A nanobody against an Aquimarina blue-light sensor, replacement by replacement

The target, a BLUF (sensor of blue light using FAD) protein or domain from Aquimarina: MFLTICYISNASEKLTDQDIETLLLDAKVFNNQNNISGILIYSDFTFFQVIEGEYNIIKSLFERIEQDYRHYNILKILEIKSEKKEYHKYNTNFITHNKKKANQELLKVIENNQHIFSQKLHNFIVYQSKSLMSIY

The starting nanobody, 119 residues long: QVQLVESGGGLVQAGGSLRLSCAASGIISSIDLMGWYRQAPGKERELVAGIDLRGGNTYYADSVKGRFTISRDNAKNTVYLQMNSLKPEDTAVYYCAAIKFGIAPTAYWGQGTQVTVSS

Modelled complex:
Amino acid sequence: MFLTICYISNASEKLTDQDIETLLLDAKVFNNQNNISGILIYSDFTFFQVIEGEYNIIKSLFERIEQDYRHYNILKILEIKSEKKEYHKYNTNFITHNKKKANQELLKVIENNQHIFSQKLHNFIVYQSKSLMSIY
Amino acid sequence: QVQLVESGGGLVQAGGSLRLSCAASGIISSIDLMGWYRQAPGKERELVAGIDLRGGNTYYADSVKGRFTISRDNAKNTVYLQMNSLKPEDTAVYYCAAIKFGIAPTAYWGQGTQVTVSS
């Protein structure tokens, strides 16, 4: 049983550029070692993350992500429980991006990484991200 | 800070069994998962089995499912890996790990214990 979670959040203003680079590297290493697929993007004080993996691992990981003081205003966009991975056939890796510029760069990163997601999931994430950014 | 002490590795014939132990000490109240990883020569370290210290749920790699069992003794802060029906492919250094979850999880590692399965 697999779980896919997508969320957006605000990065703590106390994080330095080096803190962000270290955070992204550590997340990439851990997730790849634990069969967690997805993406973590930082842009303009915003985190965007998709995590997919074994149901209980992802559930426990997200509960602690919600408690992590390095970000706030966590908005869960998507939560899908399934018997099959949404990424398994096309994406087995976890990747990270650091885009220091405005949120419009975040949407471009999401659109350019469609190979990470199934077509349905990618279209949904792009649609939801555009809606959220029009409010911001 | 978390310290992990592993034991129970060794040489065993195919089809045999071993039991690994990992005792945790230090600041363990923030640890979310304990588990066993392994690294064979020329390969990356991979998760073998894990146990969620909050809910007690267990996780297994497909390659060991049905043969390996992870368990814990809360009173001793100790995690065990019972390895049955061992295969030569299970030969690796086995590492105990304690993991604090978050956006970027932190792992504390043991020293590793060699498991060698001869044909």

Residues are numbered sequentially along each chain, with no antibody numbering scheme. All the structures and effects described here are computed predictions about the interface, and none has been measured.

The site is mostly helical. The target offers hydrophobic side chains such as L23, A27, F30, I57 and L61, with F47 coming in from a strand. Beside them lies a polar stretch that includes S60, E63, R64 and Q67 and runs into a loop carrying D68, R70 and H71.

In the starting design, the binder's CDR3 covers much of the hydrophobic surface. Its I99, F101 and P105 meet target F30, while its I103 and A104 lie against target L23. From CDR1, D32 forms a salt bridge with target R64. In CDR2, D52 hydrogen bonds to target S60, and Y59 rests on target E54, N56 and I57. The framework joins in through Y37, which hydrogen bonds to target N34. Each trial changes the running best and is compared with it.

1. Predicted affinity for the S30->I variant goes down. Binder S30 sits in CDR1 and makes no consistent contact with the target, yet with isoleucine there the complex can no longer be placed with confidence. The contacts don't explain this. One possibility is that a branched, hydrophobic side chain disturbs the loop that presents binder D32. The starting design remains the running best.

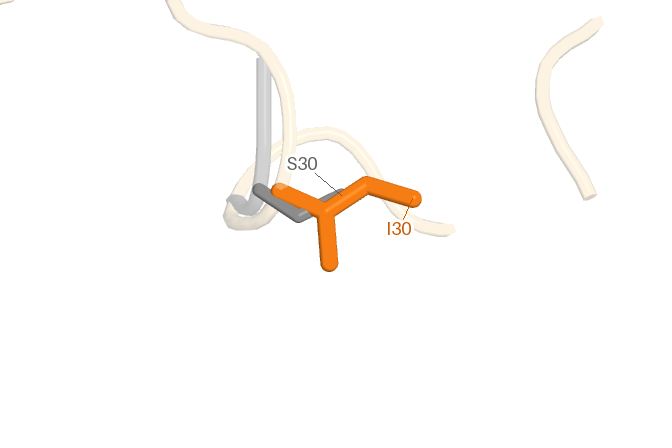
Binder S30->I, with the old side chain in gray and the new one in orange; target residues, blue in these close-ups, are too far away to appear here. Only one of the repeated predictions is pictured each time, with dashes for its possible hydrogen bonds; the text follows the consensus of the predictions, so the two can differ.

2. Modelled engagement of the target by the I99->A variant wanes. The isoleucine, in CDR3, leans on the aromatic ring of target F30, and the alanine version has no reliable binding pose. A lone methyl group probably offers too little to reach the ring or to support the surrounding loop, so isoleucine stays for now.

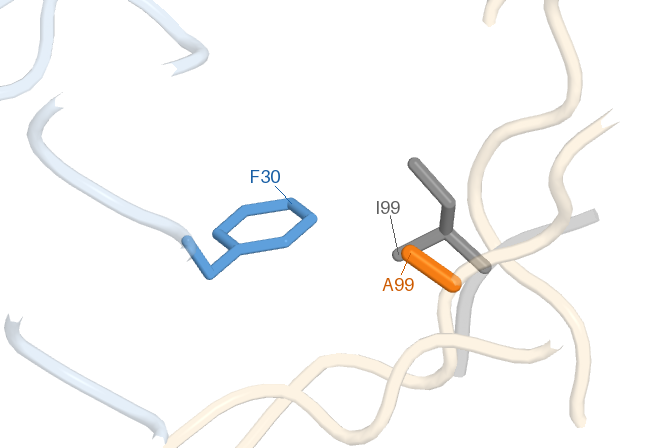
Binder I99->A, shown with target F30.

3. According to the prediction, Y59->F makes the binder worse at holding the target. This CDR2 tyrosine lies across target E54, N56 and I57, and removing just its hydroxyl leaves the docking uncertain. A ring with a polar tip plausibly suits a patch that mixes polar and hydrophobic residues. The tyrosine shows no specific hydrogen bond to the target, though, so that is only an inference. Y59 is retained.

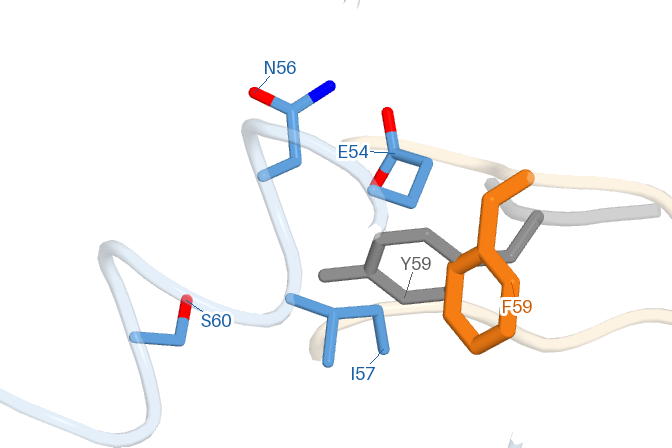
Binder Y59->F, shown with target E54, N56, I57 and S60.

4. The I99->T variant is a keeper, predicted to bind the target better. Threonine rests against target F30 just as isoleucine does, so the contacts alone don't account for the gain. Both residues branch at the beta carbon, which the alanine of trial 2 does not. My reading is that the branch preserves the contact, while a shorter, more polar side chain fits the space more comfortably. The T99 design becomes the running best.

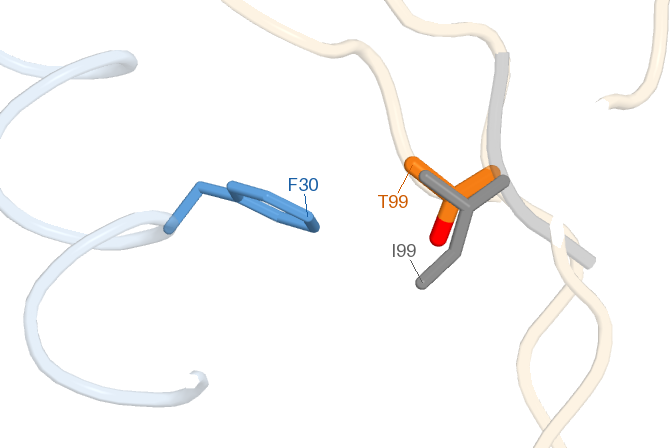
Binder I99->T, shown with target F30.

5. The double replacement L33->M + F101->L greatly enhances predicted affinity for the target. In CDR1, the old leucine only grazes target N34, whereas the longer, flexible methionine reaches target F30. In CDR3, leucine at 101 keeps the partners that phenylalanine has, namely target F30, S60, L61 and R64, with less bulk.

The polar contacts rearrange as well. Binder D52 gains a salt bridge with target R64, although it also comes near the like charge of target E63. Binder R54 trades a salt bridge with target E63 for a hydrogen bond to target Q67, and binder I103 loses touch with target R70. A closer fit around target F30 may let CDR2 settle differently, but neither replacement is tested alone, so the credit belongs to the pair. Both go into the running best.

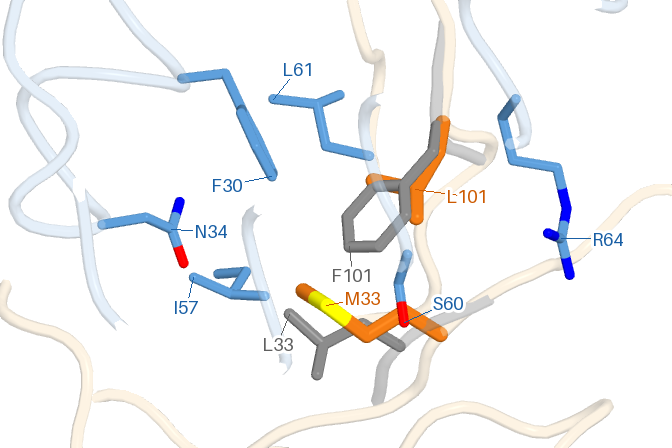
Binder L33->M + F101->L, shown with target F30, N34, I57, S60, L61 and R64.

6. As a result of G102->N, predicted affinity toward the target is lost to a degree. This CDR3 glycine just brushes target L61, R64, I65 and D68. Asparagine sits against target D68 and adds a hydrogen bond to target R70, but over in CDR2, binder R54 loses its bond to target Q67. Making room for a side chain may shift the binder or strain a turn that suits glycine. A new hydrogen bond has to be weighed against what it displaces, and here the glycine stays.

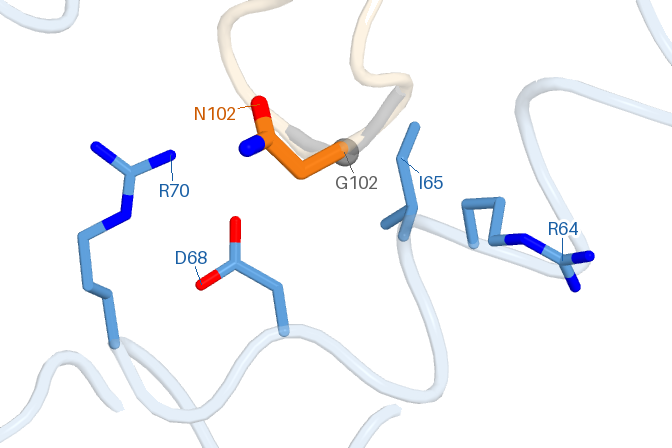
Binder G102->N, shown with target R64, I65, D68 and R70.

7. Predicted affinity for the D32->E variant goes down sharply. Locally little seems to change, since either acid at this CDR1 position lies against target R64 and forms a salt bridge with it. The differences appear in CDR2, where binder D52 loses its own salt bridge to target R64, and binder R54 leaves target Q67 to pair with target E63 again. That reverses polar changes seen in trial 5. The extra methylene probably holds the target's arginine in a position that the two binder acids cannot share. D32 is kept.

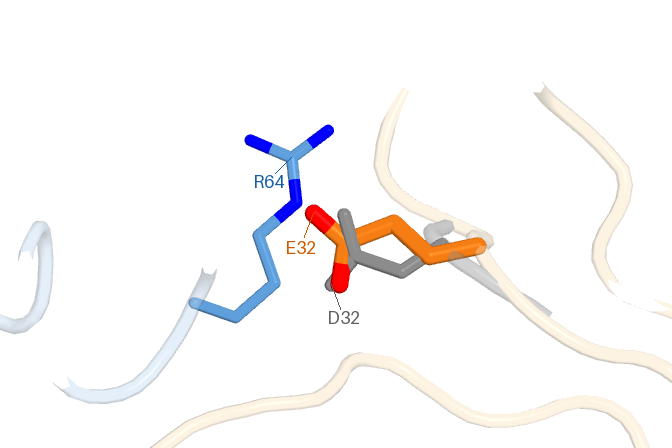
Binder D32->E, shown with target R64.

8. Computed engagement of the target by the P105->I variant wanes severely. The CDR3 proline sits against target F30, and with isoleucine no convincing complex emerges. Proline supplies a compact nonpolar surface and also restricts the backbone. Isoleucine is hydrophobic but lacks that restraint, which may be what keeps the loop in shape. The running best is unchanged.

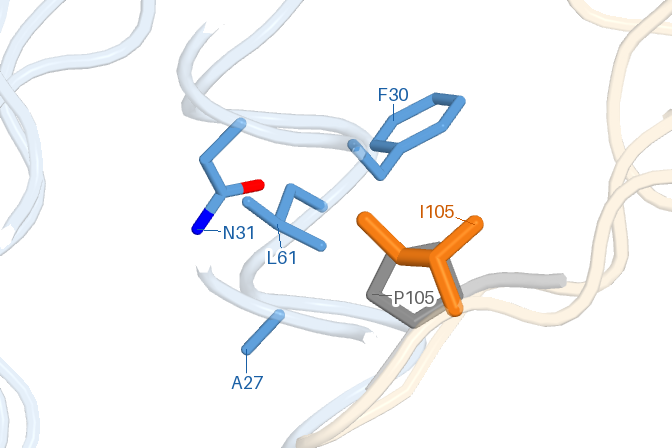
Binder P105->I, shown with target A27, F30, N31 and L61.

9. According to the prediction, L101->I makes the binder far worse at holding the target. Leucine nestles among target F30, S60, L61 and R64, while its isomer yields no dependable pose. With size and hydrophobicity nearly equal, shape is the likely cause. Leucine and the original phenylalanine both branch at the gamma carbon, whereas isoleucine branches next to the backbone, where it could crowd the loop or miss the recess. Leucine stays.

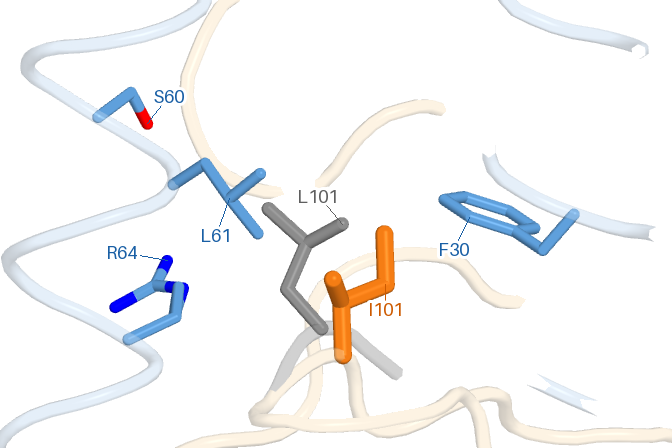
Binder L101->I, shown with target F30, S60, L61 and R64.

10. The D52->I + A104->Y variant is one to drop, as it is predicted to bind the target much worse. In the running best, CDR2's D52 hydrogen bonds to target S60 and forms a salt bridge with target R64, and CDR3's A104 tucks against target L23 and A27. The variant cannot be docked with any confidence. Isoleucine removes a like charge near target E63 but can make neither polar bond, and tyrosine may be too large for the alanine's space. Either or both could be responsible, and this trial cannot separate them.

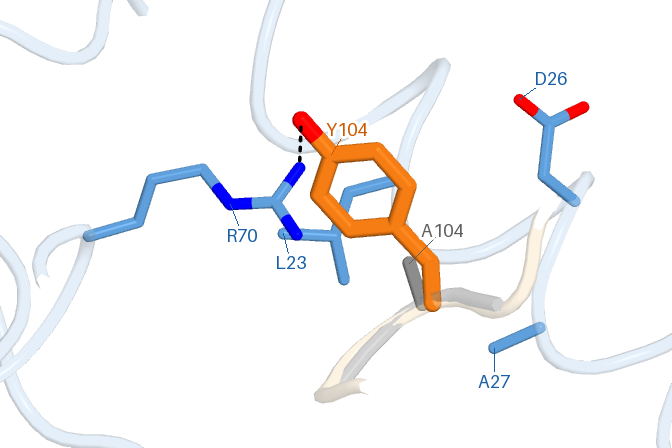
The binder's A104->Y replacement from this pair, shown with target L23, D26, A27 and R70.

11. The Y59->L replacement reduces predicted affinity for the target. The tyrosine now spans target E54 and I57, and leucine keeps only the hydrophobic partner, I57. Binder M33 also moves from target F30 to target I57, while binder D52 loses both its salt bridge with target R64 and its unfavorable closeness to target E63. Together with trial 3, this suggests that the position benefits from tyrosine's reach and polar end, and that hydrophobicity alone is not enough. The tyrosine is carried forward.

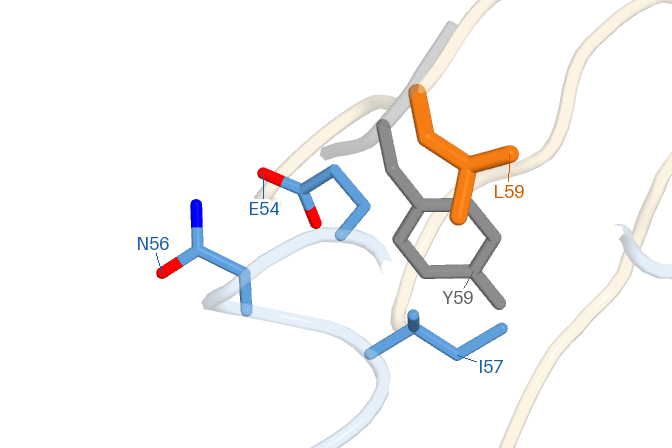
Binder Y59->L, shown with target E54, N56 and I57.

12. As a result of R54->S, some predicted affinity toward the target is lost. This CDR2 arginine lies against target R64, putting positive charges close together, and hydrogen bonds to target Q67. Serine removes the repulsion and makes its own hydrogen bond to target R64, but gives up the packing and the reach to target Q67. Those appear to be worth more than the repulsion costs, perhaps because nearby acidic residues offset the charge. R54 stays.

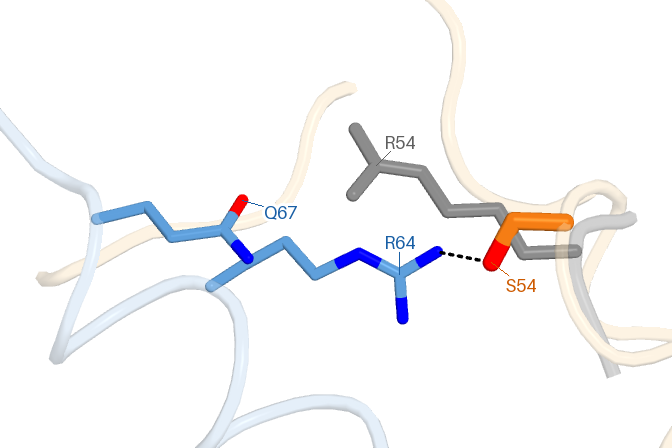
Binder R54->S, shown with target R64 and Q67.

13. Predicted affinity for the G55->S variant goes up. Neither glycine nor serine at this CDR2 position makes a lasting contact with the target, and the only change elsewhere is that binder I103 stops touching target H71. The contacts therefore don't explain the gain. Serine might steady the loop that carries binder D52 and R54, but that is a guess. S55 joins the running best.

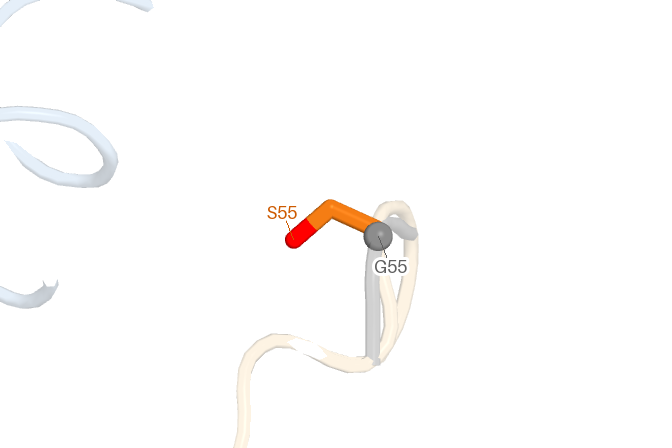
Binder G55->S, with no target residue near enough to be drawn.

14. Modelled engagement of the target by the P105->F variant wanes drastically. An aromatic ring could in principle stack on target F30, where the proline rests, but the prediction finds no trustworthy arrangement of the two proteins. Since isoleucine fares similarly in trial 8, the likely requirement is proline's compact shape, its fixed backbone or both. The proline is retained.

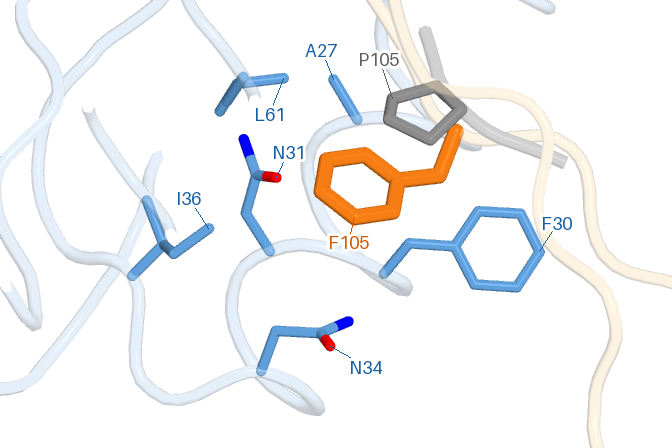
Binder P105->F, shown with target A27, F30, N31, N34, I36 and L61.

15. According to the prediction, L101->S makes the binder much worse at holding the target. Leucine's contacts with target F30, S60, L61 and R64 give way to an uncertain pose. A small, polar serine probably leaves this largely hydrophobic recess unfilled. Taken with the isoleucine result, that suggests the position needs both nonpolar bulk and a suitable shape. L101 stays.

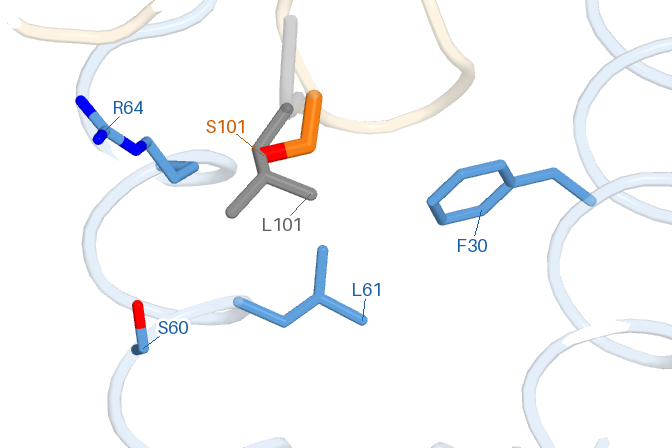
Binder L101->S, shown with target F30, S60, L61 and R64.

The best design overall is the one from trial 13, carrying L33->M + G55->S + I99->T + F101->L. It is predicted to bind far better than the starting nanobody, and its interface is modelled with confidence.

Final sequence: QVQLVESGGGLVQAGGSLRLSCAASGIISSIDMMGWYRQAPGKERELVAGIDLRSGNTYYADSVKGRFTISRDNAKNTVYLQMNSLKPEDTAVYYCAATKLGIAPTAYWGQGTQVTVSS

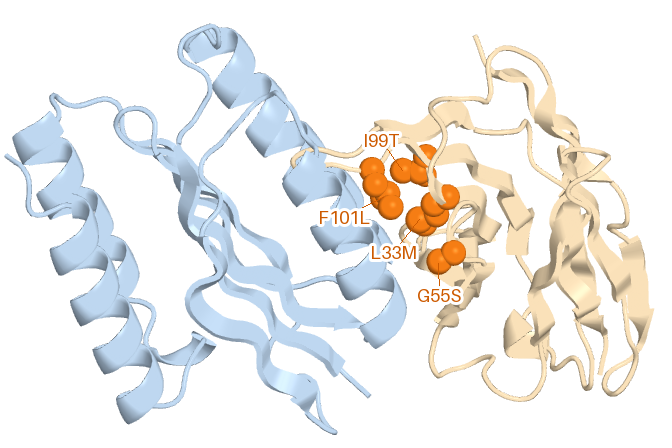
The whole final complex, with the target in pale blue, the binder in pale orange and the side chains that differ from the start as orange spheres.

For this target, the predictions favor a close fit around F30, which the binder surrounds with M33, T99, L101 and P105. They favor a small branched residue at binder position 99, leucine at 101 and proline at 105, with the support for methionine at 33 coming only from its pairing with L101. Further along the face, binder I103 covers target L23, L40 and F47, and the backbones of binder I103 and A104 hydrogen bond to target D68 and R70, respectively. Glycine is preferred to asparagine at binder position 102.

On the polar side, the predictions favor short acids around target R64, supplied by binder D32 and D52, though D52 is only ever changed as part of a pair. They also favor the long arginine at binder 54 reaching target Q67, tyrosine at 59 over target E54, N56 and I57, and serine at 55 for reasons the contacts don't reveal. Binder Y37 and L47 hold the edge at target Q33 and N34, although no trial tests them.

The changes the predictions disfavor most strongly are lengthening binder D32, putting a larger hydrophobe in place of P105, giving position 101 a beta-branched or small polar side chain, and combining D52->I + A104->Y. Cutting binder 99 back to alanine, removing the polar tip at 59, shortening R54 and placing isoleucine at 30 are also predicted to cost affinity.